The nanobody covered a patch of a bacterial polymerase nucleotidyl transferase domain-containing protein where a helix displayed a cluster of aromatic side chains, bordered by acidic residues, a strand, a second helical stretch and a loop bearing an arginine. All structures and affinity outcomes described here were computed, and none was measured.

Target sequence: MVVHESIELKKREIEELCRAHSVRRLDLFGSAVSDRFDLRSSDVDVLVEFDAGPGFDYFGTYFDLKEGLERVLGRPVDLVSVTSIRNPFFKQQVLETRELLYAA

Starting nanobody: EVQLVESGGGLVQPGGSLTLSCAASGFTDSLYTMAWYRQAPGKKRELVAGISDDGSTHYADSVKGRFTISRDNAKNSVYLQMNSLRAEDTAVYYCAANKSPDDLRESNYDYWGQGTLVTVSS

Folding the sequences together gives this model.
């Protein structure tokens, strides 16, 4: 699978956002890792795992990260938390097709 | 079955204030996140403010310092205090609720109210 070059060009900014927002791991999945990714029309599907310690503000951090990624990428981001996935078949499919962007 | 009913919209002069209310019914022991969205004519719907079940809040940059979201869990109600209103705040305001506090995507909000119109005009 191939991460689209426009996303790769922003990798440093993405890594800085991840460090600022307690991200343990950030991945692309779905159309963002396919040959058919269309820069003009596709949302960017992003999977996140947070390094949640005591007092972690999940709600605020989620929205700050999503908005930051949208600013960096210039397009809508569909931010999915690993812990929010309830369907085990969907979860397995996502984990099998994901492409790493950042690991703390 | 969950139902959301907004109230408090109306016509107000620039610099004025309004309080929007959202009454939720049909919730049982589920945890939920509540949010206010707004849609101006010809614009995409946008998040205004959100509040989690434990009281954590988030505000769009355009309303920070002017709007305050709050909730009363005993009444299953959420409020939006809007101060220093501007013409660009004119929109239909929607209350939304999400029973899954972990999945904060707009597409995952299960319940939406019908909306209440706020008009800010001289």
């Amino acid at each position: 699978m191939v991460v689209h070059e426009s996303i790769e060009l922003k990798k440093r900014e993405i890594e800085e956002l991840c460090r600022a927002h307690s991200v343990r791991r950030l991945d692309l999945f779905g159309s963002a890792v396919s040959d058919r990714f269309d820069l003009r029309s596709s949302d960017v599907d992003v999977l996140v795992e947070f390094d949640a310690g005591p007092g972690f503000d999940y709600f605020g951090t989620y929205f700050d990260l999503k908005e930051g990624l949208e600013r960096v990428l210039g397009r809508p981001v569909d931010l999915v938390s690993v812990t929010s996935i309830r369907n085990p078949f969907f979860k397995q499919q996502v984990l099998e097709t994901r492409e790493l962007l950042y690991a703390a | 079955e969950v139902q959301l009913v907004e109230s408090g919209g109306g016509l107000v002069q620039p610099g004025g204030s309004l309080t929007l209310s959202c009454a939720a019914s049909g919730f049982t022991d589920s945890l939920y996140t509540m949010a206010w969205y707004r849609q101006a004519p010809g614009k995409k719907r946008e998040l205004v403010a959100g509040i989690s079940d434990d009281g954590s809040t988030h505000y769009a940059d355009s309303v920070k310092g002017r709007f305050t979201i709050s909730r009363d869990n005993a009444k299953n109600s959420v409020y939006l205090q809007m101060n220093s209103l501007r013409a660009e705040d004119t929109a239909v305001y929607y209350c939304a609720a999400n029973k899954s506090p972990d999945d904060l995507r707009e597409s995952n909000y299960d319940y939406w109210g019908q909306g209440t119109l706020v008009t800010v005009s001289s």

Residues are numbered sequentially along each chain, not by an antibody scheme. At the start, the binder's Thr33 (CDR1) and Ser52, Ser56 and His58 (CDR2) surrounded target Phe59, while framework Leu47 lay against target Phe63. In CDR3, Leu104 sat among the target's aromatic rings, and Asp102 and Arg105 formed salt bridges with target Arg86 and Asp78, respectively. Every mutation below was made in the binder.

In round 1, p.Asp54Ser/p.Leu104Phe was expected to enhance affinity greatly over the start. Position 54 had no stable contact before or after. Phe104 met the same target residues as the leucine (Tyr58, Phe59, Tyr62 and Phe63), and its larger, flat ring probably fitted that aromatic cluster better, although neither mutation was tried alone. Elsewhere, binder Ser56 traded its contact with target Phe59 for a hydrogen bond to Asp57, and binder Lys64 gained a salt bridge to target Glu67. This variant became the current lead, the base and comparison for what followed.

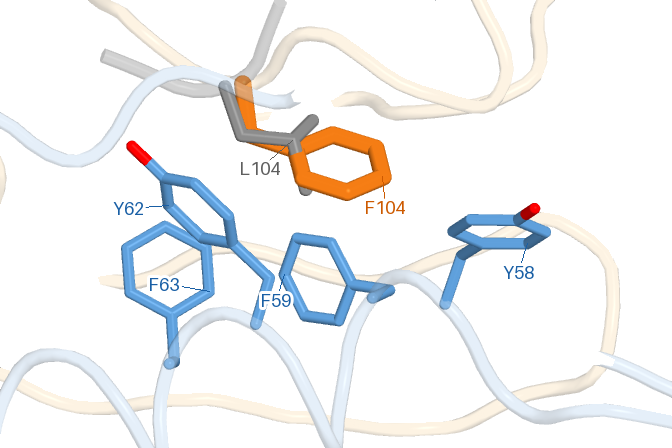
The p.Leu104Phe site, with the old side chain in gray, the new one in orange, and target Tyr58, Phe59, Tyr62 and Phe63 in blue. Dashes in these pictures mark polar contacts in a single prediction; only those that persist from model to model count as bonds in the text.

Round 2, p.His58Met, was expected to reduce affinity sharply. The histidine had rested on target Phe59, Phe63 and Glu67 and hydrogen-bonded to the glutamate. The methionine variant could not be placed reliably on the target, perhaps because a flexible chain replaced a compact ring poorly.

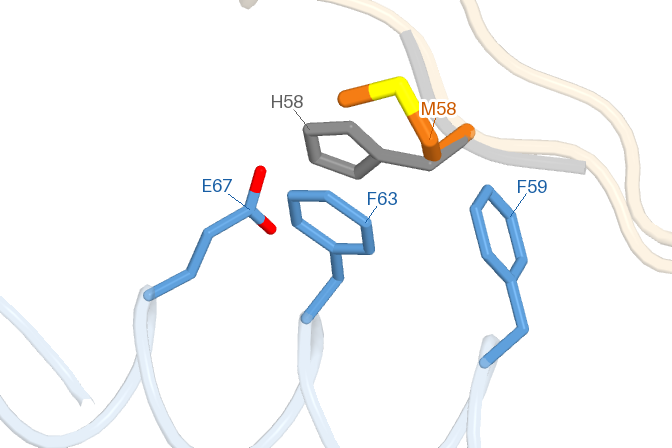
The p.His58Met variant overlaid on the earlier pose, beside target Phe59, Phe63 and Glu67.

Round 3 paired p.Thr33Leu/p.Ser52Ala, with a large expected reduction in affinity. Both original side chains had touched target Phe59, and no dependable binding mode emerged without them. Extra bulk at 33 or the loss of either hydroxyl could have been responsible.

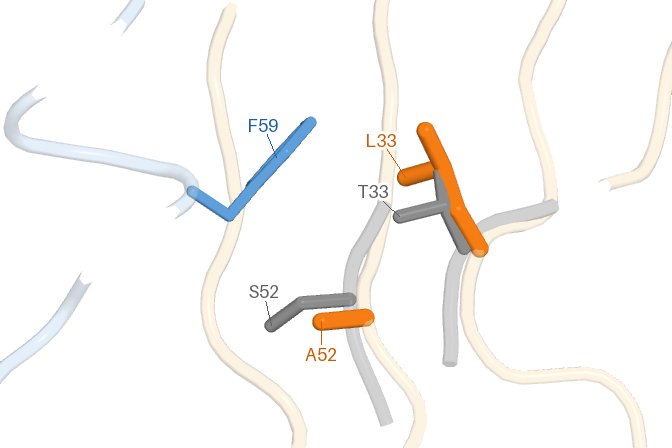
The p.Thr33Leu/p.Ser52Ala pair around target Phe59.

With p.Arg105Thr in round 4, affinity was expected to fall. In the current lead the arginine lay against Val80 on the target's strand. Threonine made no lasting contact, plausibly because it was too short to reach.

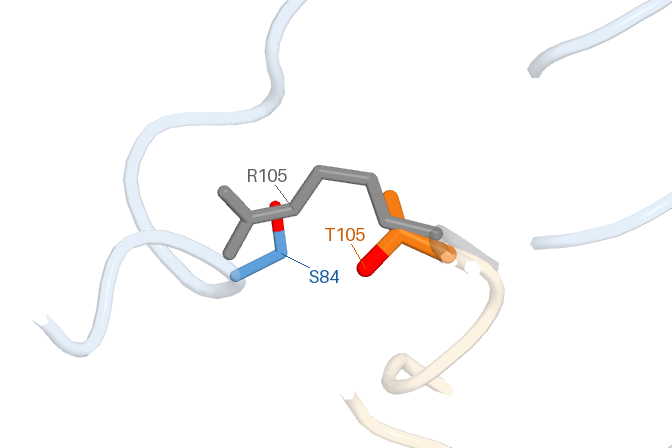
The p.Arg105Thr site near target Ser84, with the old binder overlaid on the new pose.

Round 5 brought p.Thr33Ile/p.Tyr59Lys, which was expected to reduce affinity. Isoleucine kept the contact with target Phe59, but Lys59 lost the tyrosine's glancing touch on target Glu67. The salt bridge from binder Lys64 to that glutamate also disappeared, which may have contributed.

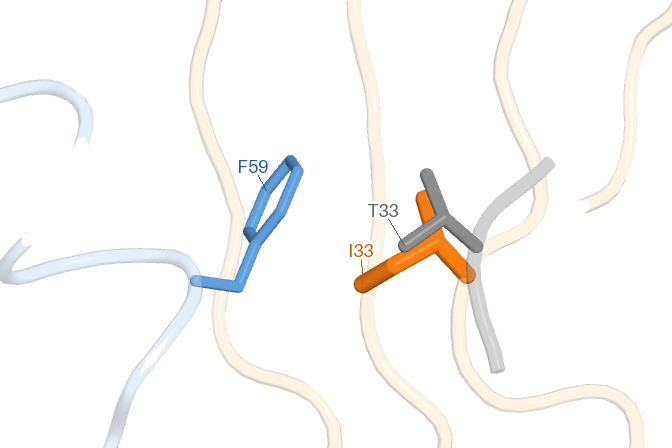
The p.Thr33Ile site beside target Phe59.

In round 6, p.Phe104Tyr lowered the expected affinity. The ring still met target Tyr58, Phe59, Tyr62 and Phe63, so the contacts offered no explanation. One possibility was the cost of burying a hydroxyl in largely nonpolar surroundings.

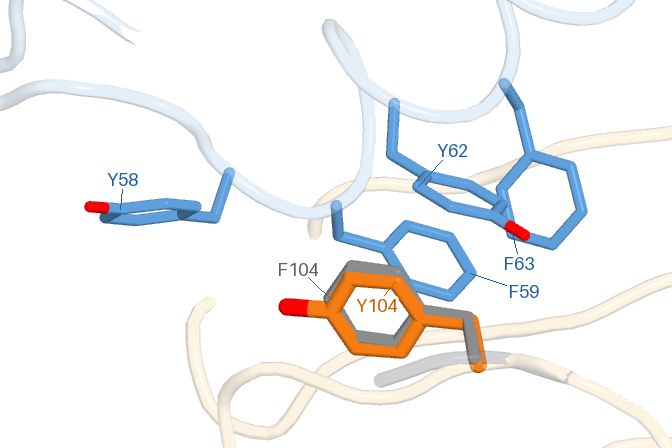
The p.Phe104Tyr site among target Tyr58, Phe59, Tyr62 and Phe63.

The mutation in round 7, p.Ser107Pro, was expected to reduce affinity. Neither residue engaged the target, but proline restricts the backbone and may have reshaped CDR3. Binder Asp102 left target Ser84 and binder Arg105 left target Val80, and new salt bridges from the loop to target Asp78 and Arg86 apparently did not compensate.

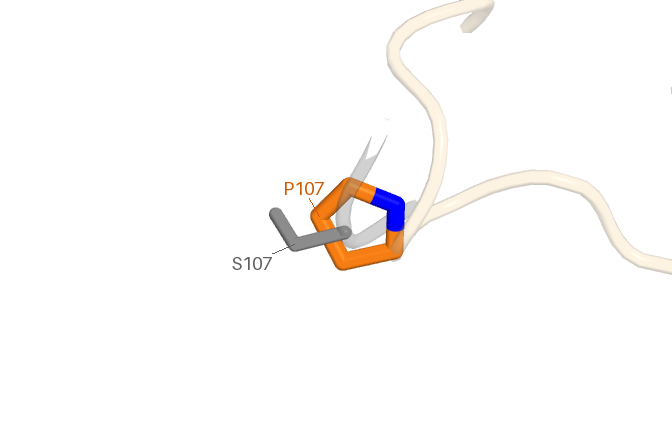
The p.Ser107Pro site, with no target residue near enough to draw.

For round 8, p.Ser52Tyr/p.Asp103Arg, the prediction was a steep drop in affinity. Ser52 had sat against target Phe59 and Asp103 against target Ser84, and the variant gave no trustworthy complex. Crowding by the tyrosine and a new positive charge near target Arg86 were both plausible causes.

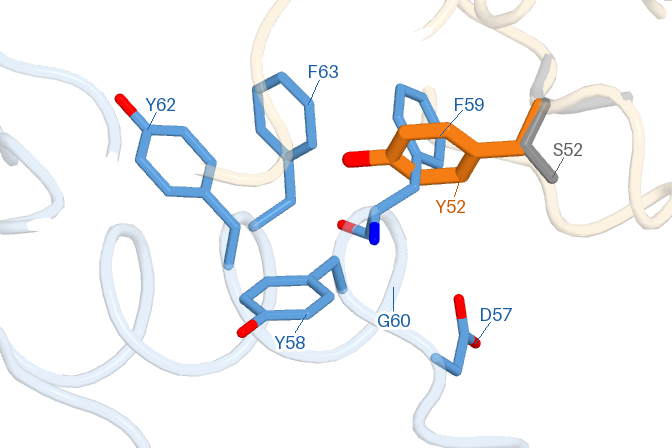
The p.Ser52Tyr site overlaid on the earlier pose, with target residues including Asp57, Tyr58, Phe59 and Phe63.

Round 9 introduced p.Ile51Glu/p.Asp102Thr and was expected to reduce affinity. Position 51 only grazed target Phe59 in either form. Asp102 had contacted target Tyr58, Thr83 and Ser84, with a hydrogen bond to Thr83 and a salt bridge to Arg86. Neutral threonine kept only faint contacts there, making it the likelier cause, though it was not isolated.

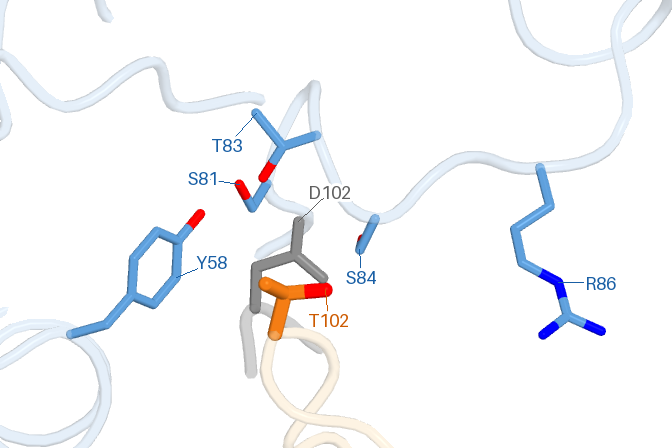
The p.Asp102Thr site with target Tyr58, Ser81, Thr83, Ser84 and Arg86.

In round 10, p.Ser100Tyr/p.Asp102His was expected to leave affinity about the same. His102 retained the contact with target Tyr58 and the hydrogen bond to Thr83 but lost Ser84 and the salt bridge. Tyr100 leaned on and hydrogen-bonded to target Arg86, which serine had only brushed. Gains and losses may have cancelled, and the current lead was kept.

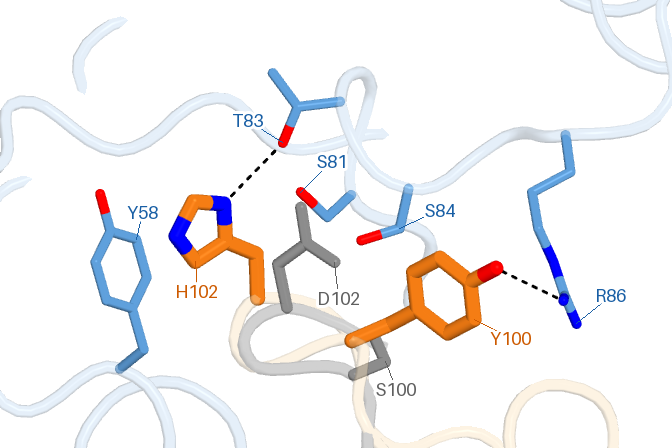
The p.Ser100Tyr/p.Asp102His pair with target Tyr58, Thr83, Ser84 and Arg86.

Round 11, p.Asp102Leu/p.Asp103Tyr, was expected to reduce affinity. Leu102 still touched target Tyr58 and Thr83 but could form neither of the aspartate's polar bonds, while Tyr103 kept target Ser84 and added Arg86. Binder Phe104 also slipped off target Phe63, suggesting that the loop had shifted.

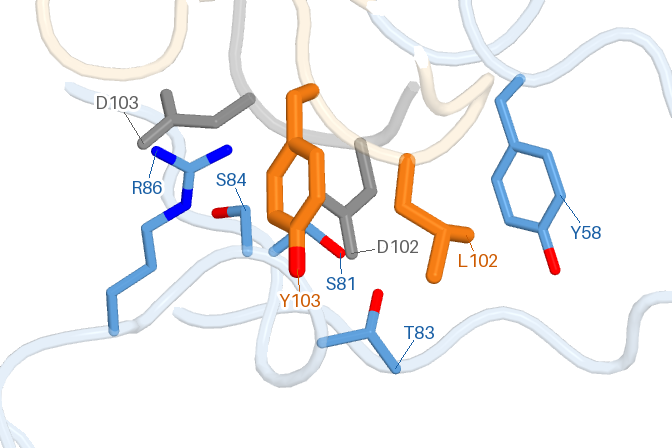
The p.Asp102Leu/p.Asp103Tyr pair facing target Tyr58, Thr83, Ser84 and Arg86.

With p.Thr33Ala/p.His58Arg in round 12, expected affinity declined. Ala33 stayed on target Phe59. Arg58 kept target Phe59 and Phe63, hydrogen-bonded to the Gly60 backbone and formed salt bridges with Asp64 and Glu67, while binder Lys64 lost its own bridge to Glu67. The added charge pairs thus brought no net benefit in this combination.

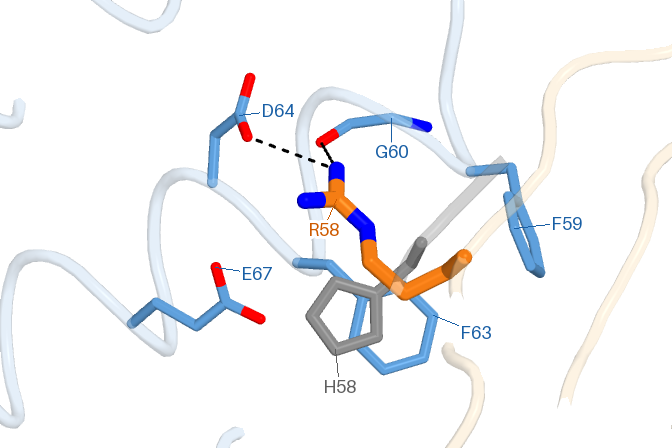
The p.His58Arg site with target Phe59, Gly60, Phe63, Asp64 and Glu67.

Round 13 combined p.Ser52Ala/p.His58Tyr, which was expected to reduce affinity. Alanine still met target Phe59, and the tyrosine covered target Phe59, Phe63 and Glu67 without the histidine's hydrogen bond. The bigger ring or the missing serine hydroxyl might have spoiled the fit.

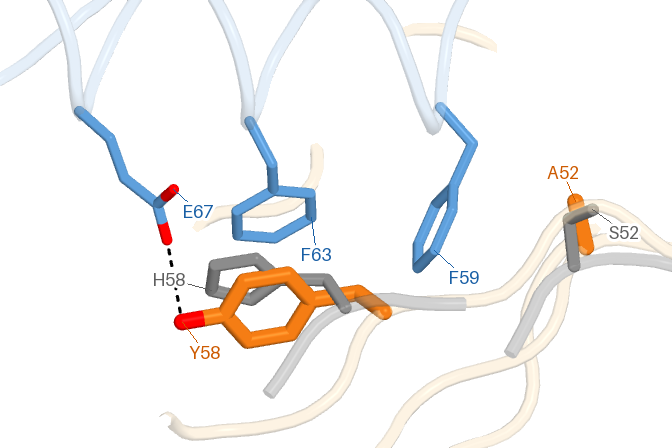
The p.Ser52Ala/p.His58Tyr pair against target Phe59, Phe63 and Glu67.

In round 14, p.Ser52Ile alone was expected to weaken binding. Isoleucine remained on target Phe59, but binder His58 no longer lay against target Glu67, binder Lys64 lost its salt bridge, and binder Asp102 eased away from target Thr83. The bulkier side chain may have nudged the whole nanobody.

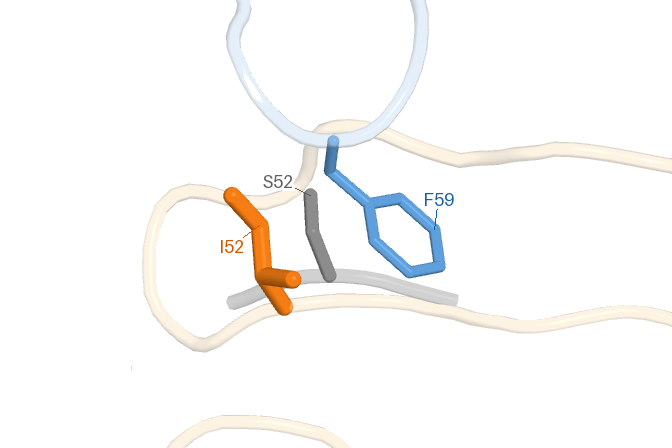
The p.Ser52Ile site next to target Phe59.

Round 15 tested p.Thr33Val, and affinity was expected to decrease. Contact with target Phe59 persisted and nothing else changed, leaving the result unexplained by contacts. Since valine closely matches threonine in shape, the hydroxyl probably mattered.

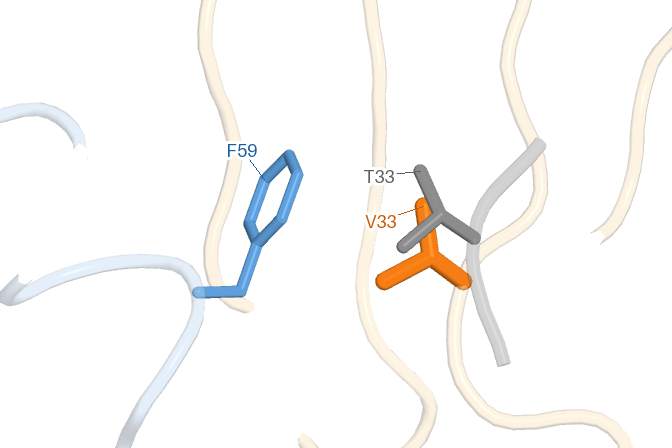
The p.Thr33Val site next to target Phe59.

Round 16, p.Asn108Ser, was expected to enhance affinity. Neither side chain at this CDR3 position made a stable target contact, and the one change noted elsewhere was the loss of the hydrogen bond from binder His58 to target Glu67. The contacts did not account for the gain, though an effect on loop conformation was possible. The variant became the current lead.

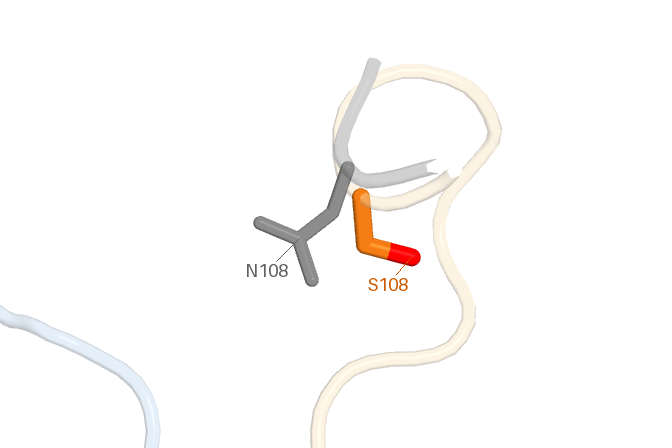
The p.Asn108Ser site, with no target residue near enough to draw.

In round 17, p.Ile51Trp/p.Arg105Phe was expected to reduce affinity severely. Ile51 had skimmed target Phe59 and Arg105 had rested on target Val80, but the variant had no reliable placement. Tryptophan may have disturbed the base of CDR2, or phenylalanine may have suited the target's strand poorly.

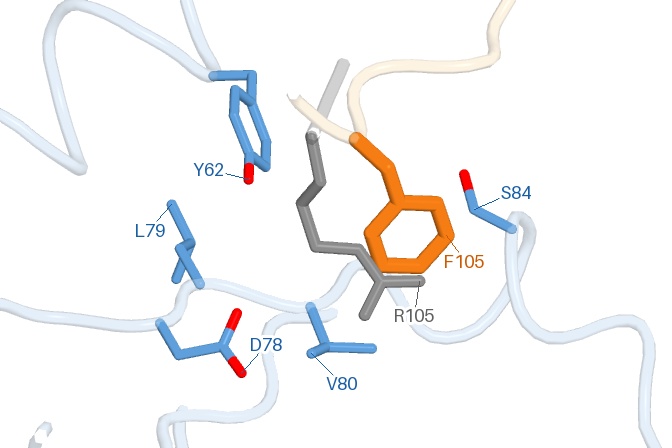
The p.Arg105Phe site with target Tyr62, Asp78, Leu79, Val80 and Ser84.

Round 18 made p.Thr57Ser/p.Arg105Tyr, with a large expected loss of affinity. Thr57 had been only marginally in touch with target Phe59, and again no convincing complex was obtained. Alongside the previous round, this suggested that a rigid ring could not replace arginine against target Val80, although neither aromatic was tried alone.

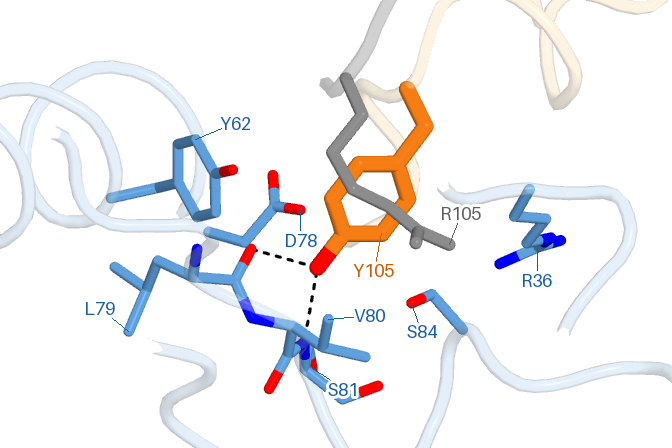
The p.Arg105Tyr site with target residues including Tyr62, Asp78, Leu79 and Val80.

In round 19, p.Ser52Thr/p.Ser56Thr was expected to reduce affinity greatly. Thr52 stayed on target Phe59, but Thr56 lost the serine's hydrogen bond to target Asp57. At target Glu67, binder His58 swapped close packing for a hydrogen bond and binder Lys64 lost its salt bridge. This part of CDR2 seemed to have little room for added methyl groups.

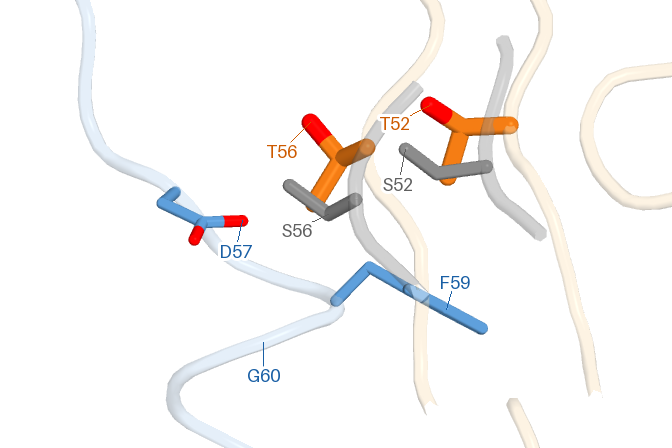
The p.Ser52Thr/p.Ser56Thr pair with target Asp57, Phe59 and Gly60.

The best design overall was that of round 16, carrying p.Asp54Ser/p.Leu104Phe/p.Asn108Ser. It was expected to bind far more tightly than the start, and its interface was modelled with moderate confidence.

Final nanobody: EVQLVESGGGLVQPGGSLTLSCAASGFTDSLYTMAWYRQAPGKKRELVAGISDSGSTHYADSVKGRFTISRDNAKNSVYLQMNSLRAEDTAVYYCAANKSPDDFRESSYDYWGQGTLVTVSS

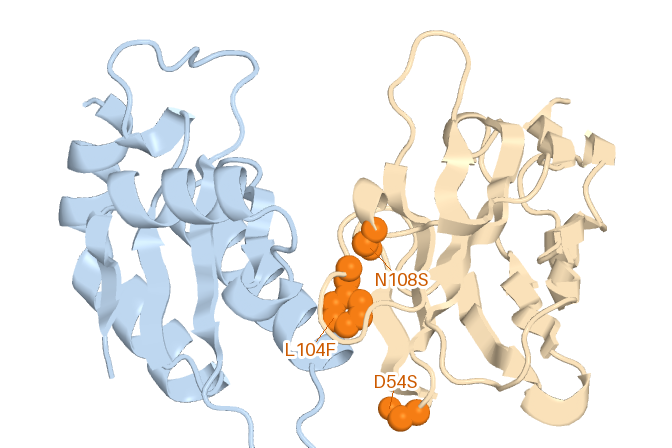
The whole final complex, with the target in pale blue, the binder in pale orange and the side chains that differ from the start as orange spheres.

The predictions favored a binder built around the target's aromatic helix. Binder position 104 did best with phenylalanine, without a hydroxyl, among target Tyr58, Phe59, Tyr62 and Phe63. Around target Phe59 they favored the binder's small, hydroxyl-bearing Thr33 and Ser52 and the compact ring of His58, with Leu47 covering target Phe63. At the acidic rim, binder Ser56 hydrogen-bonded to target Asp57 and binder Lys64 paired with target Glu67.

In CDR3, the predictions favored a residue at 102 that hydrogen-bonded to target Thr83 (aspartate, or histidine together with Tyr100), a long, flexible arginine at 105 against target Val80, and serine over asparagine at 108. They disfavored nonpolar replacements at 33, extra bulk at 52, methionine at 58, proline at 107 and short or aromatic residues at 105, though several of these were seen only in paired mutations. Additional salt bridges were not in themselves a sign of higher predicted affinity.